A phenylalanine on a strand near the start of the target chain stands out at this site, with a binder strand and helix gathered around its ring. The target is glucan endo-1,3-beta-D-glucosidase from Prunus armeniaca, possibly a single domain of it, and the design is a 92-residue minibinder. All structures here are computer models, and every effect on binding is predicted from them rather than measured.

Target sequence: MVLEFGLEVTTVLSGTALASSYPPSNGAFKPEASNVMSAILAFLLARGSPLMINVHPYFAYSSDPTNIHLNYAQFTATSPVVQDGALSYYNLFDATVDAFFAAMEKAGGGGVGVVVSESSWPSDGNGDFTTPELAGTYNRNFLKNITSKAGTPKRPWCLH

Starting binder: GRDNPLLAAYFYDEDDRDRLNVVLPPPPNNRRMYLPFRDGGEDVLLSARVDFRDLSEEQLREVVEELLRRYVRFRRVEVERLENGFLVTIYR

Folding the sequences together gives this model.
């Protein structure tokens, strides 16, 4: 049964909005954006609307492949890659989303939900970093990740 | 628990750029659907109050179509039930 339809007024952010994102608990918006982000989050909270973010582990990986391993970016790590206090991160997607949650909490928007409005891996255009195989692997593993355990280490939707 | 780690993804099939995919994880106690949609290069976020637990795939498809029809253009919608959510495919 549908009780209400809506068009949400929201903002779309990318990782460039964060001044810091490692480890995820250090997530924070850039200082020059802090007042604007607090106002946006207060508006979203009052409406019950989520913040939209684009999350692309590809950009982090391709800009720093020495320090960000492919398996972390492609959902193929079999052991924790980043330890953040009690939280363990096997993939960069979850870590990035949780860095946004940490930044939002610091800006007064801890009660605002998140919608990932884009997440993909290019199939071409940047040498060995972009192949159809890498794009396919990312998309399949992204789908598996987001549907197998809803939420992230910081924001599980099922409490144990 | 936490109410809103709602994650949805909007992405193209590399071989069919008219096909838009949205993954909707079901919220355990949330009766709101959020549907990110890109139209003309702009991100649009649509919402509906609905209890996913009581809907068949066909009923959810009809809700998604009604939501889209109010705000954006589309050709058809397909819905596939997943173990922990839905895959919504929108054809433009």
């Amino acid at each position: 049964m549908v009780l209400e339809f809506g068009l949400e007024v929201t903002t779309v952010l990318s990782g460039t909005a964060l001044a810091s994102s490692y480890p995820p608990s250090n997530g924070a918006f850039k200082p020059e954006a802090s007042n604007v982000m607090s106002a946006i989050l207060a508006f979203l909270l009052a409406r019950g609307s989520p913040l939209m973010i684009n999350v692309h582990p590809y950009f982090a990986y391709s800009s720093d492949p020495t320090n960000i391993h492919l398996n972390y970016a492609q959902f193929t790590a079999t052991s924790p890659v980043v330890q953040d206090g009690a939280l363990s991160y096997y993939n960069l997607f979850d870590a990035t989303v949780d860095a946004f949650f940490a930044a939002m909490e610091k800006a007064g928007g801890g009660g605002v939900g998140v919608v990932v409005s884009e997440s993909s891996w290019p199939s071409d255009g940047n040498g060995d970093f972009t192949t159809p195989e890498l794009a396919g692997t990312y998309n399949r593993n992204f789908l598996k990740n987001i549907t197998s355990k809803a939420g992230t280490p910081k924001r599980p939707w099922c409490l144990h | 628990g936490r109410d809103n780690p709602l994650l949805a993804a909007y992405f193209y099939d590399e071989d069919d750029r008219d096909r838009l995919n949205v993954v909707l994880p079901p919220p355990p106690n949330n009766r709101r659907m959020y549907l990110p949609f890109r139209d003309g290069g702009e991100d649009v976020l649509l919402s509906a109050r609905v209890d996913f637990r009581d809907l068949s795939e066909e009923q959810l498809r009809e809700v998604v179509e009604e939501l889209l029809r109010r705000y954006v253009r589309f050709r058809r919608v397909e819905v596939e039930r997943l173990e922990n959510g839905f895959l919504v495919t929108i054809y433009r």

Each mutant is made from, and compared with, the best design so far, called the incumbent.

## Arg2Asp

Q: What does reversing a charge in the binder's opening loop, with Arg2Asp, do?

A: The ranking hardly moves. Arginine only grazes target Trp157, and aspartate finds no steady partner, so there seems little to lose.

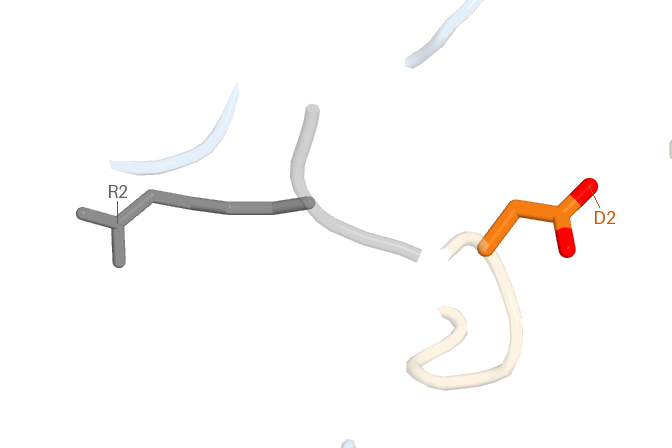
Arg2Asp is overlaid with the old side chain gray and the new orange; target residues, blue elsewhere, are too distant to draw. Dashes in these pictures mark polar contacts in a single prediction; the text goes by what most predictions agree on, which may be fewer bonds.

## Leu45Gln

Q: How does Leu45Gln, a polar substitution on the binder's fourth strand, fare?

A: It ranks worse. Both residues form a backbone hydrogen bond with target Glu8 and touch its neighbours Thr10 and Pro50, but glutamine loses leucine's contacts with target Met52 and Val115. An amide probably suits that hydrophobic patch poorly.

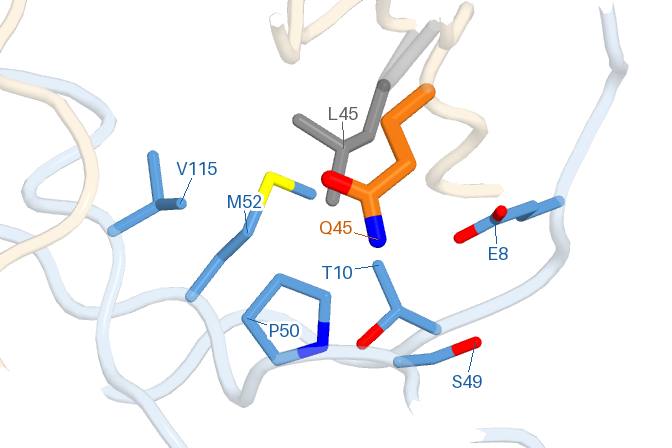
Leu45Gln is shown with target Glu8, Thr10, Pro50, Met52 and Val115.

## Asn84His

Q: What follows when Asn84His puts a ring in a late binder loop?

A: The mutant ranks about level. Asparagine hydrogen-bonds to the backbone of target Thr147, whereas histidine rests against target Lys149 and Leu159. Together with contact changes elsewhere, this looks like an even trade.

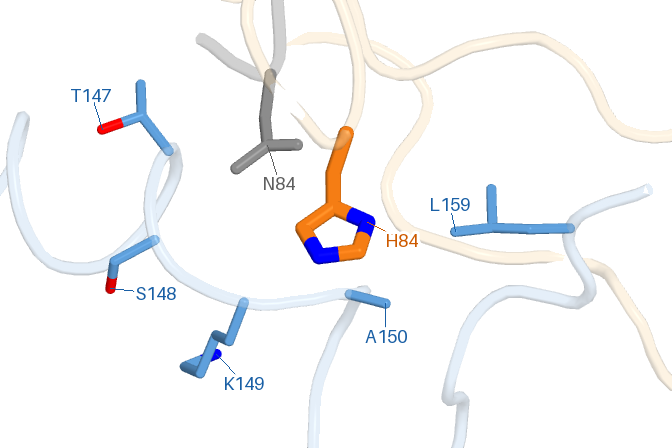
Asn84His appears beside target Thr147, Lys149 and Leu159.

## Ser47His

Q: Does the extra bulk of Ser47His on the fourth strand matter?

A: The ranking is essentially unchanged. Histidine keeps serine's backbone pairing with target Gly6 and its hydrogen bond to target Glu8, suggesting that either polar side chain can serve.

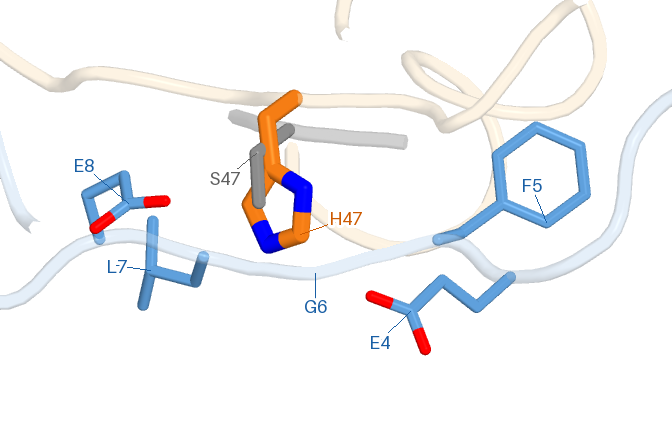
Ser47His is shown along the target stretch from Glu4 to Glu8.

## Glu66Trp

Q: What about Glu66Trp, which puts a large aromatic group on the binder's first helix?

A: The modelled interface deteriorates sharply. Glutamate lies against target Phe5, but the mutant cannot be placed reliably on the target. Crowding is possible, though there are no trustworthy new contacts to confirm it.

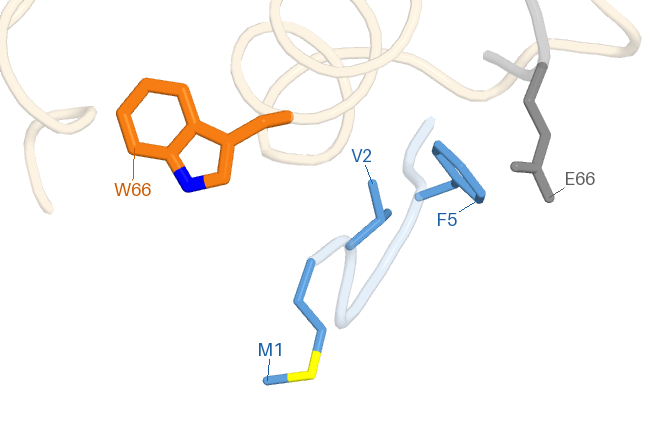
Glu66Trp is laid onto the incumbent's pose near target Met1, Val2 and Phe5.

## Leu82Ile

Q: Leu82Ile moves a side-chain branch in a binder loop; what is the effect?

A: Very little changes in rank. Both isomers touch target Thr147, which appears to accept either shape.

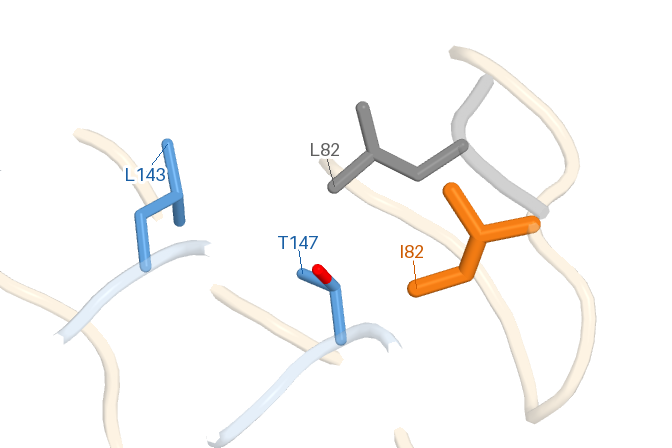
Leu82Ile is drawn with target Leu143 and Thr147.

## Ala48Leu

Q: Where does Ala48Leu, adding hydrophobic volume to the fourth strand, rank?

A: It ranks far worse. Alanine sits against target Phe5, while leucine only brushes that residue and the adjacent Glu4. The pose shifts, and binder Tyr34 loses its hydrogen bond to target Gly48. Leucine probably does not fit the available space.

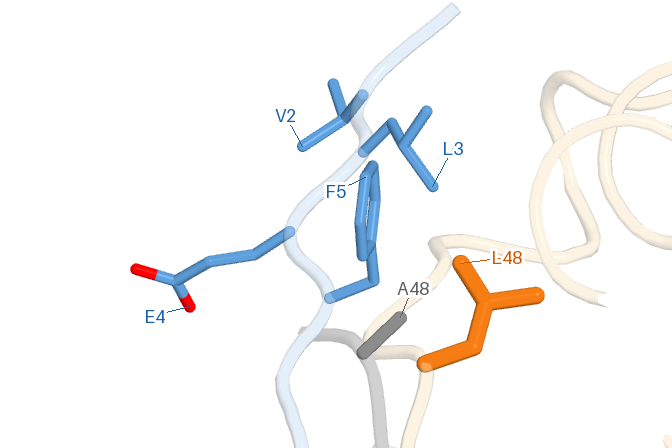
Ala48Leu appears with target Val2, Leu3, Glu4 and Phe5.

## Leu45Asn

Q: Back along the fourth strand, how does the shorter amide of Leu45Asn do?

A: The modelled interface deteriorates. The backbone bond to target Glu8 survives, but of leucine's packing partners only target Met52 remains. Asparagine seems too polar to replace leucine across this patch.

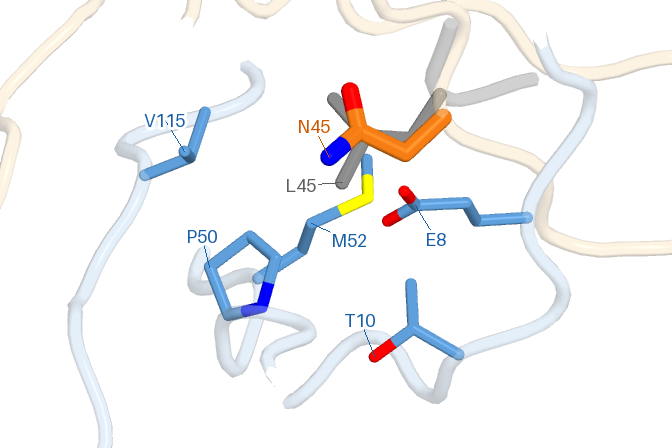
Leu45Asn is shown among target Glu8, Thr10, Pro50, Met52 and Val115.

## Leu7Met

Q: What comes of Leu7Met, a more flexible side chain in the opening loop?

A: It roughly ties with the incumbent. Leucine skims target Val114, and methionine skims both Val114 and Val115, so neither appears much engaged in this design.

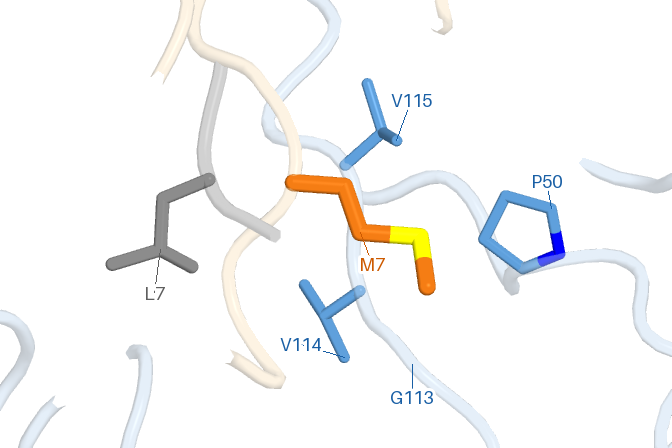
Leu7Met is overlaid near target Pro50, Gly113, Val114 and Val115.

## Pro5Arg

Q: What happens when Pro5Arg replaces a rigid residue in that loop with a long, charged one?

A: The modelled interface improves, and this mutant becomes the incumbent. Proline rests on target Arg155 and Trp157. Arginine instead reaches target Phe101 and forms a backbone hydrogen bond with target Val114. Proline lacks a backbone NH and restricts the chain, so replacing it may allow pairing that outweighs the like charge of nearby Arg155.

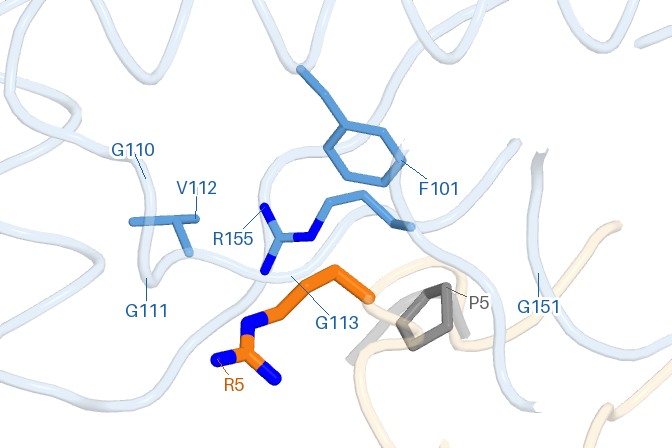
Pro5Arg is drawn with target Phe101, Gly110 to Gly113, and Arg155.

## Glu14His

Q: How does the new incumbent respond to Glu14His, in the loop after its first strand?

A: Its rank holds steady. Glutamate lightly touches target Ser120 and Pro122. Histidine leans on Pro122 and hydrogen-bonds to Ser120 and the backbone of target Trp121, but these bonds may merely replace bonds to water.

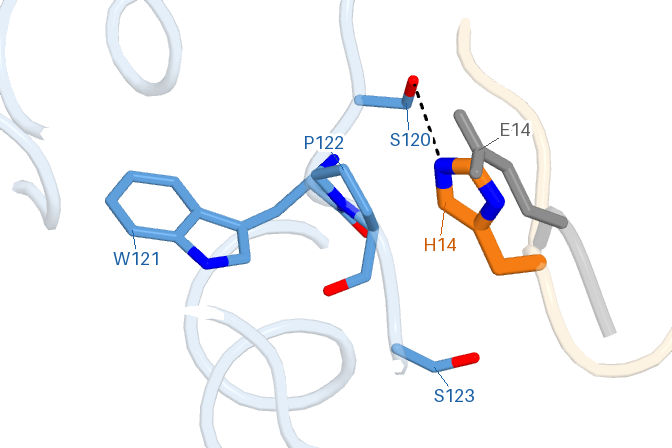
Glu14His appears beside target Ser120, Trp121, Pro122 and Ser123.

## Ala48Val

Q: What does Ala48Val, a more modest enlargement on the fourth strand, produce?

A: The modelled interface deteriorates greatly. Valine still touches target Phe5, but other contacts rearrange, and binder Arg32 loses its salt bridge to target Glu4. Taken with the leucine result, this suggests little room beyond a methyl group.

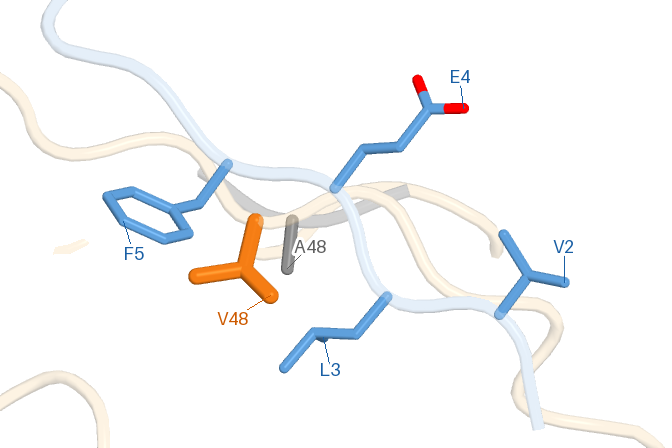
Ala48Val is shown with target Val2, Leu3, Glu4 and Phe5.

## Tyr34Thr

Q: Tyr34Thr keeps a hydroxyl on the third strand but removes the ring; how does it compare?

A: It ranks worse. Tyrosine spans target Glu8, Pro50 and Val115 and hydrogen-bonds to the backbone of target Gly48. Threonine scarcely meets Pro50 and Val115, presumably for lack of reach.

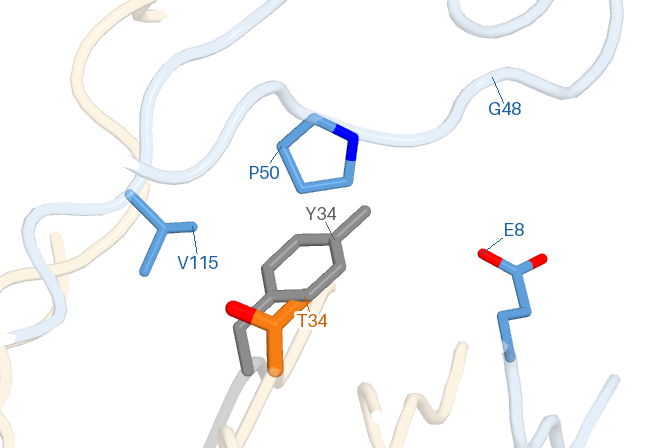
Tyr34Thr is drawn with target Glu8, Gly48, Pro50 and Val115.

## Leu45Phe

Q: And Leu45Phe, which keeps this fourth-strand position hydrophobic while enlarging it?

A: This mutant ranks far worse. Phenylalanine retains most of leucine's contacts but loses target Val115, as does binder Pro36. A shape mismatch is plausible, although the contacts do not fully explain so large a drop.

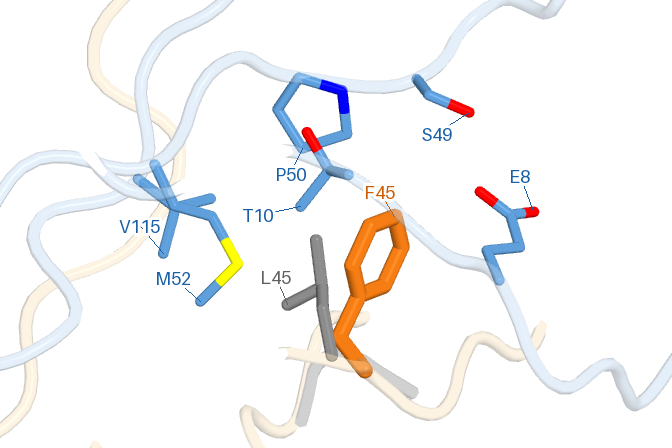
Leu45Phe appears among target Glu8, Thr10, Pro50, Met52 and Val115.

## Gly1Leu

Q: Does Gly1Leu, adding a side chain at the binder's tip, make a difference?

A: The ranking stays about the same, probably because neither residue makes lasting contact with the target.

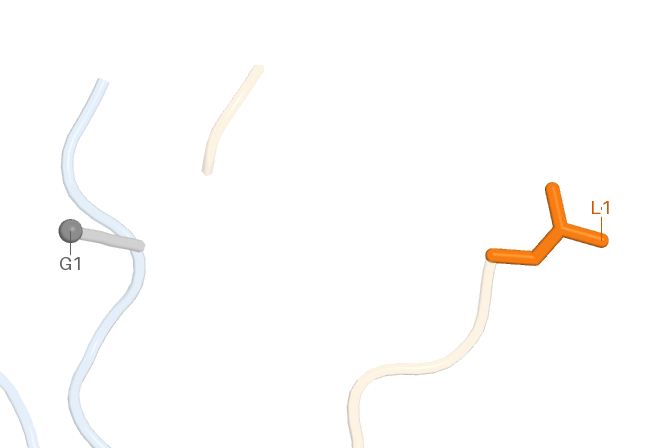
Gly1Leu is overlaid with no target residue near enough to draw.

## Glu14Lys

Q: What results from Glu14Lys, a charge reversal in the loop after the first strand?

A: It ranks alongside the incumbent. Where glutamate makes only glancing contact, lysine meets target Ser120 and forms a salt bridge with target Glu118. The cost of ordering and desolvating lysine may cancel the attraction.

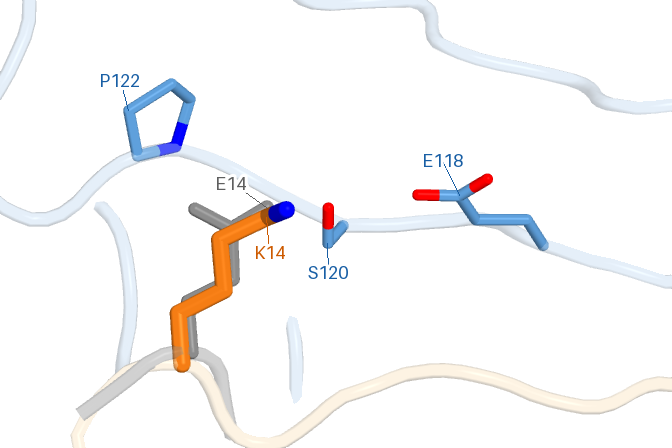
Glu14Lys is shown with target Glu118, Ser120 and Pro122.

## Arg49Asp

Q: How does Arg49Asp, a charge reversal at the end of the fourth strand, turn out?

A: It ranks better and becomes the incumbent. Arginine pairs with the backbone of target Leu3 and Glu4; aspartate keeps only Glu4 and brings a like charge close to it. These local contacts do not explain the gain. It may arise elsewhere, as binder Ala9 meets target Ile146, binder Tyr10 pairs with the backbone of target Ser119, and binder Tyr12 reaches target Ser120.

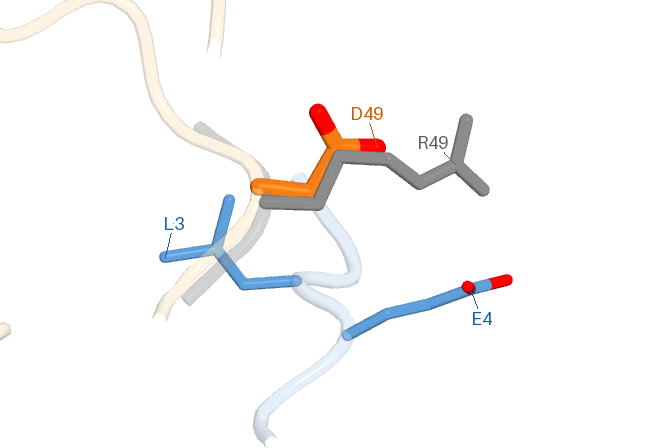
Arg49Asp appears beside target Leu3 and Glu4.

## Leu7Ile

Q: What does the isomer swap Leu7Ile do in the opening loop?

A: The modelled interface deteriorates. In this incumbent, leucine nestles against target Pro50 and Gly113 and forms a backbone hydrogen bond with target Val114. Isoleucine touches only target Val115, and binder Asn4 loses its bonds to target Gly110 and Arg155. Branching next to the backbone may disturb the loop; the tolerated methionine lacks that branch and belongs to a design with a less engaged loop.

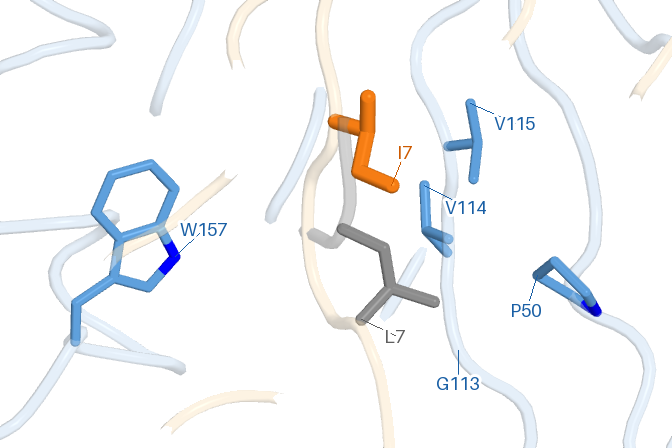
Leu7Ile is drawn with target Pro50, Gly113, Val114, Val115 and Trp157.

## The resulting design

The best design carries Pro5Arg+Arg49Asp and ranks far better than the start, with a confidently predicted interface.

Final binder: GRDNRLLAAYFYDEDDRDRLNVVLPPPPNNRRMYLPFRDGGEDVLLSADVDFRDLSEEQLREVVEELLRRYVRFRRVEVERLENGFLVTIYR

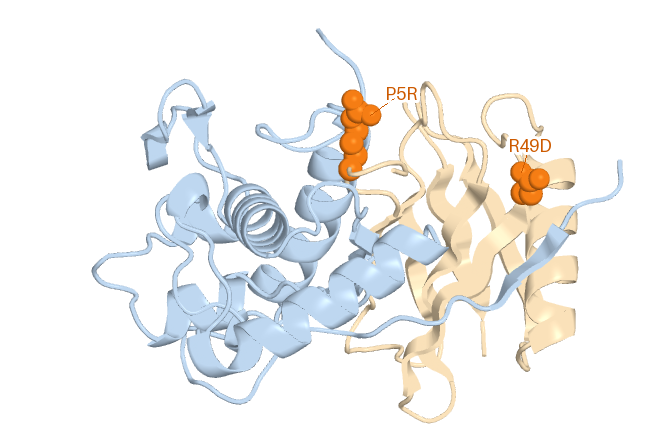
The whole complex shows the target pale blue, the binder pale orange and the Pro5Arg+Arg49Asp side chains as orange spheres.

The predictions favor backbone pairing along two target stretches. Binder Leu45, Ser47 and Asp49 pair with target Glu8, Gly6 and Glu4, while binder Arg5, Leu7, Ala8 and Tyr10 follow the target from Val114 to Ser119. Arginine is preferred to proline at binder position 5, and aspartate to arginine at 49, although local charge would suggest neither.

Among the binder's other side chains, the models favor leucine at 45 against target Met52 and Val115, a small alanine at 48 against target Phe5, a long-reaching tyrosine at 34, and leucine over isoleucine at 7. Position 47 accepts serine or histidine, and extra polar contacts at 14 bring no predicted benefit. The changes to avoid are amides or phenylalanine at 45, shortening at 34, and added bulk at 48 or tryptophan at 66, both beside the target's Phe5.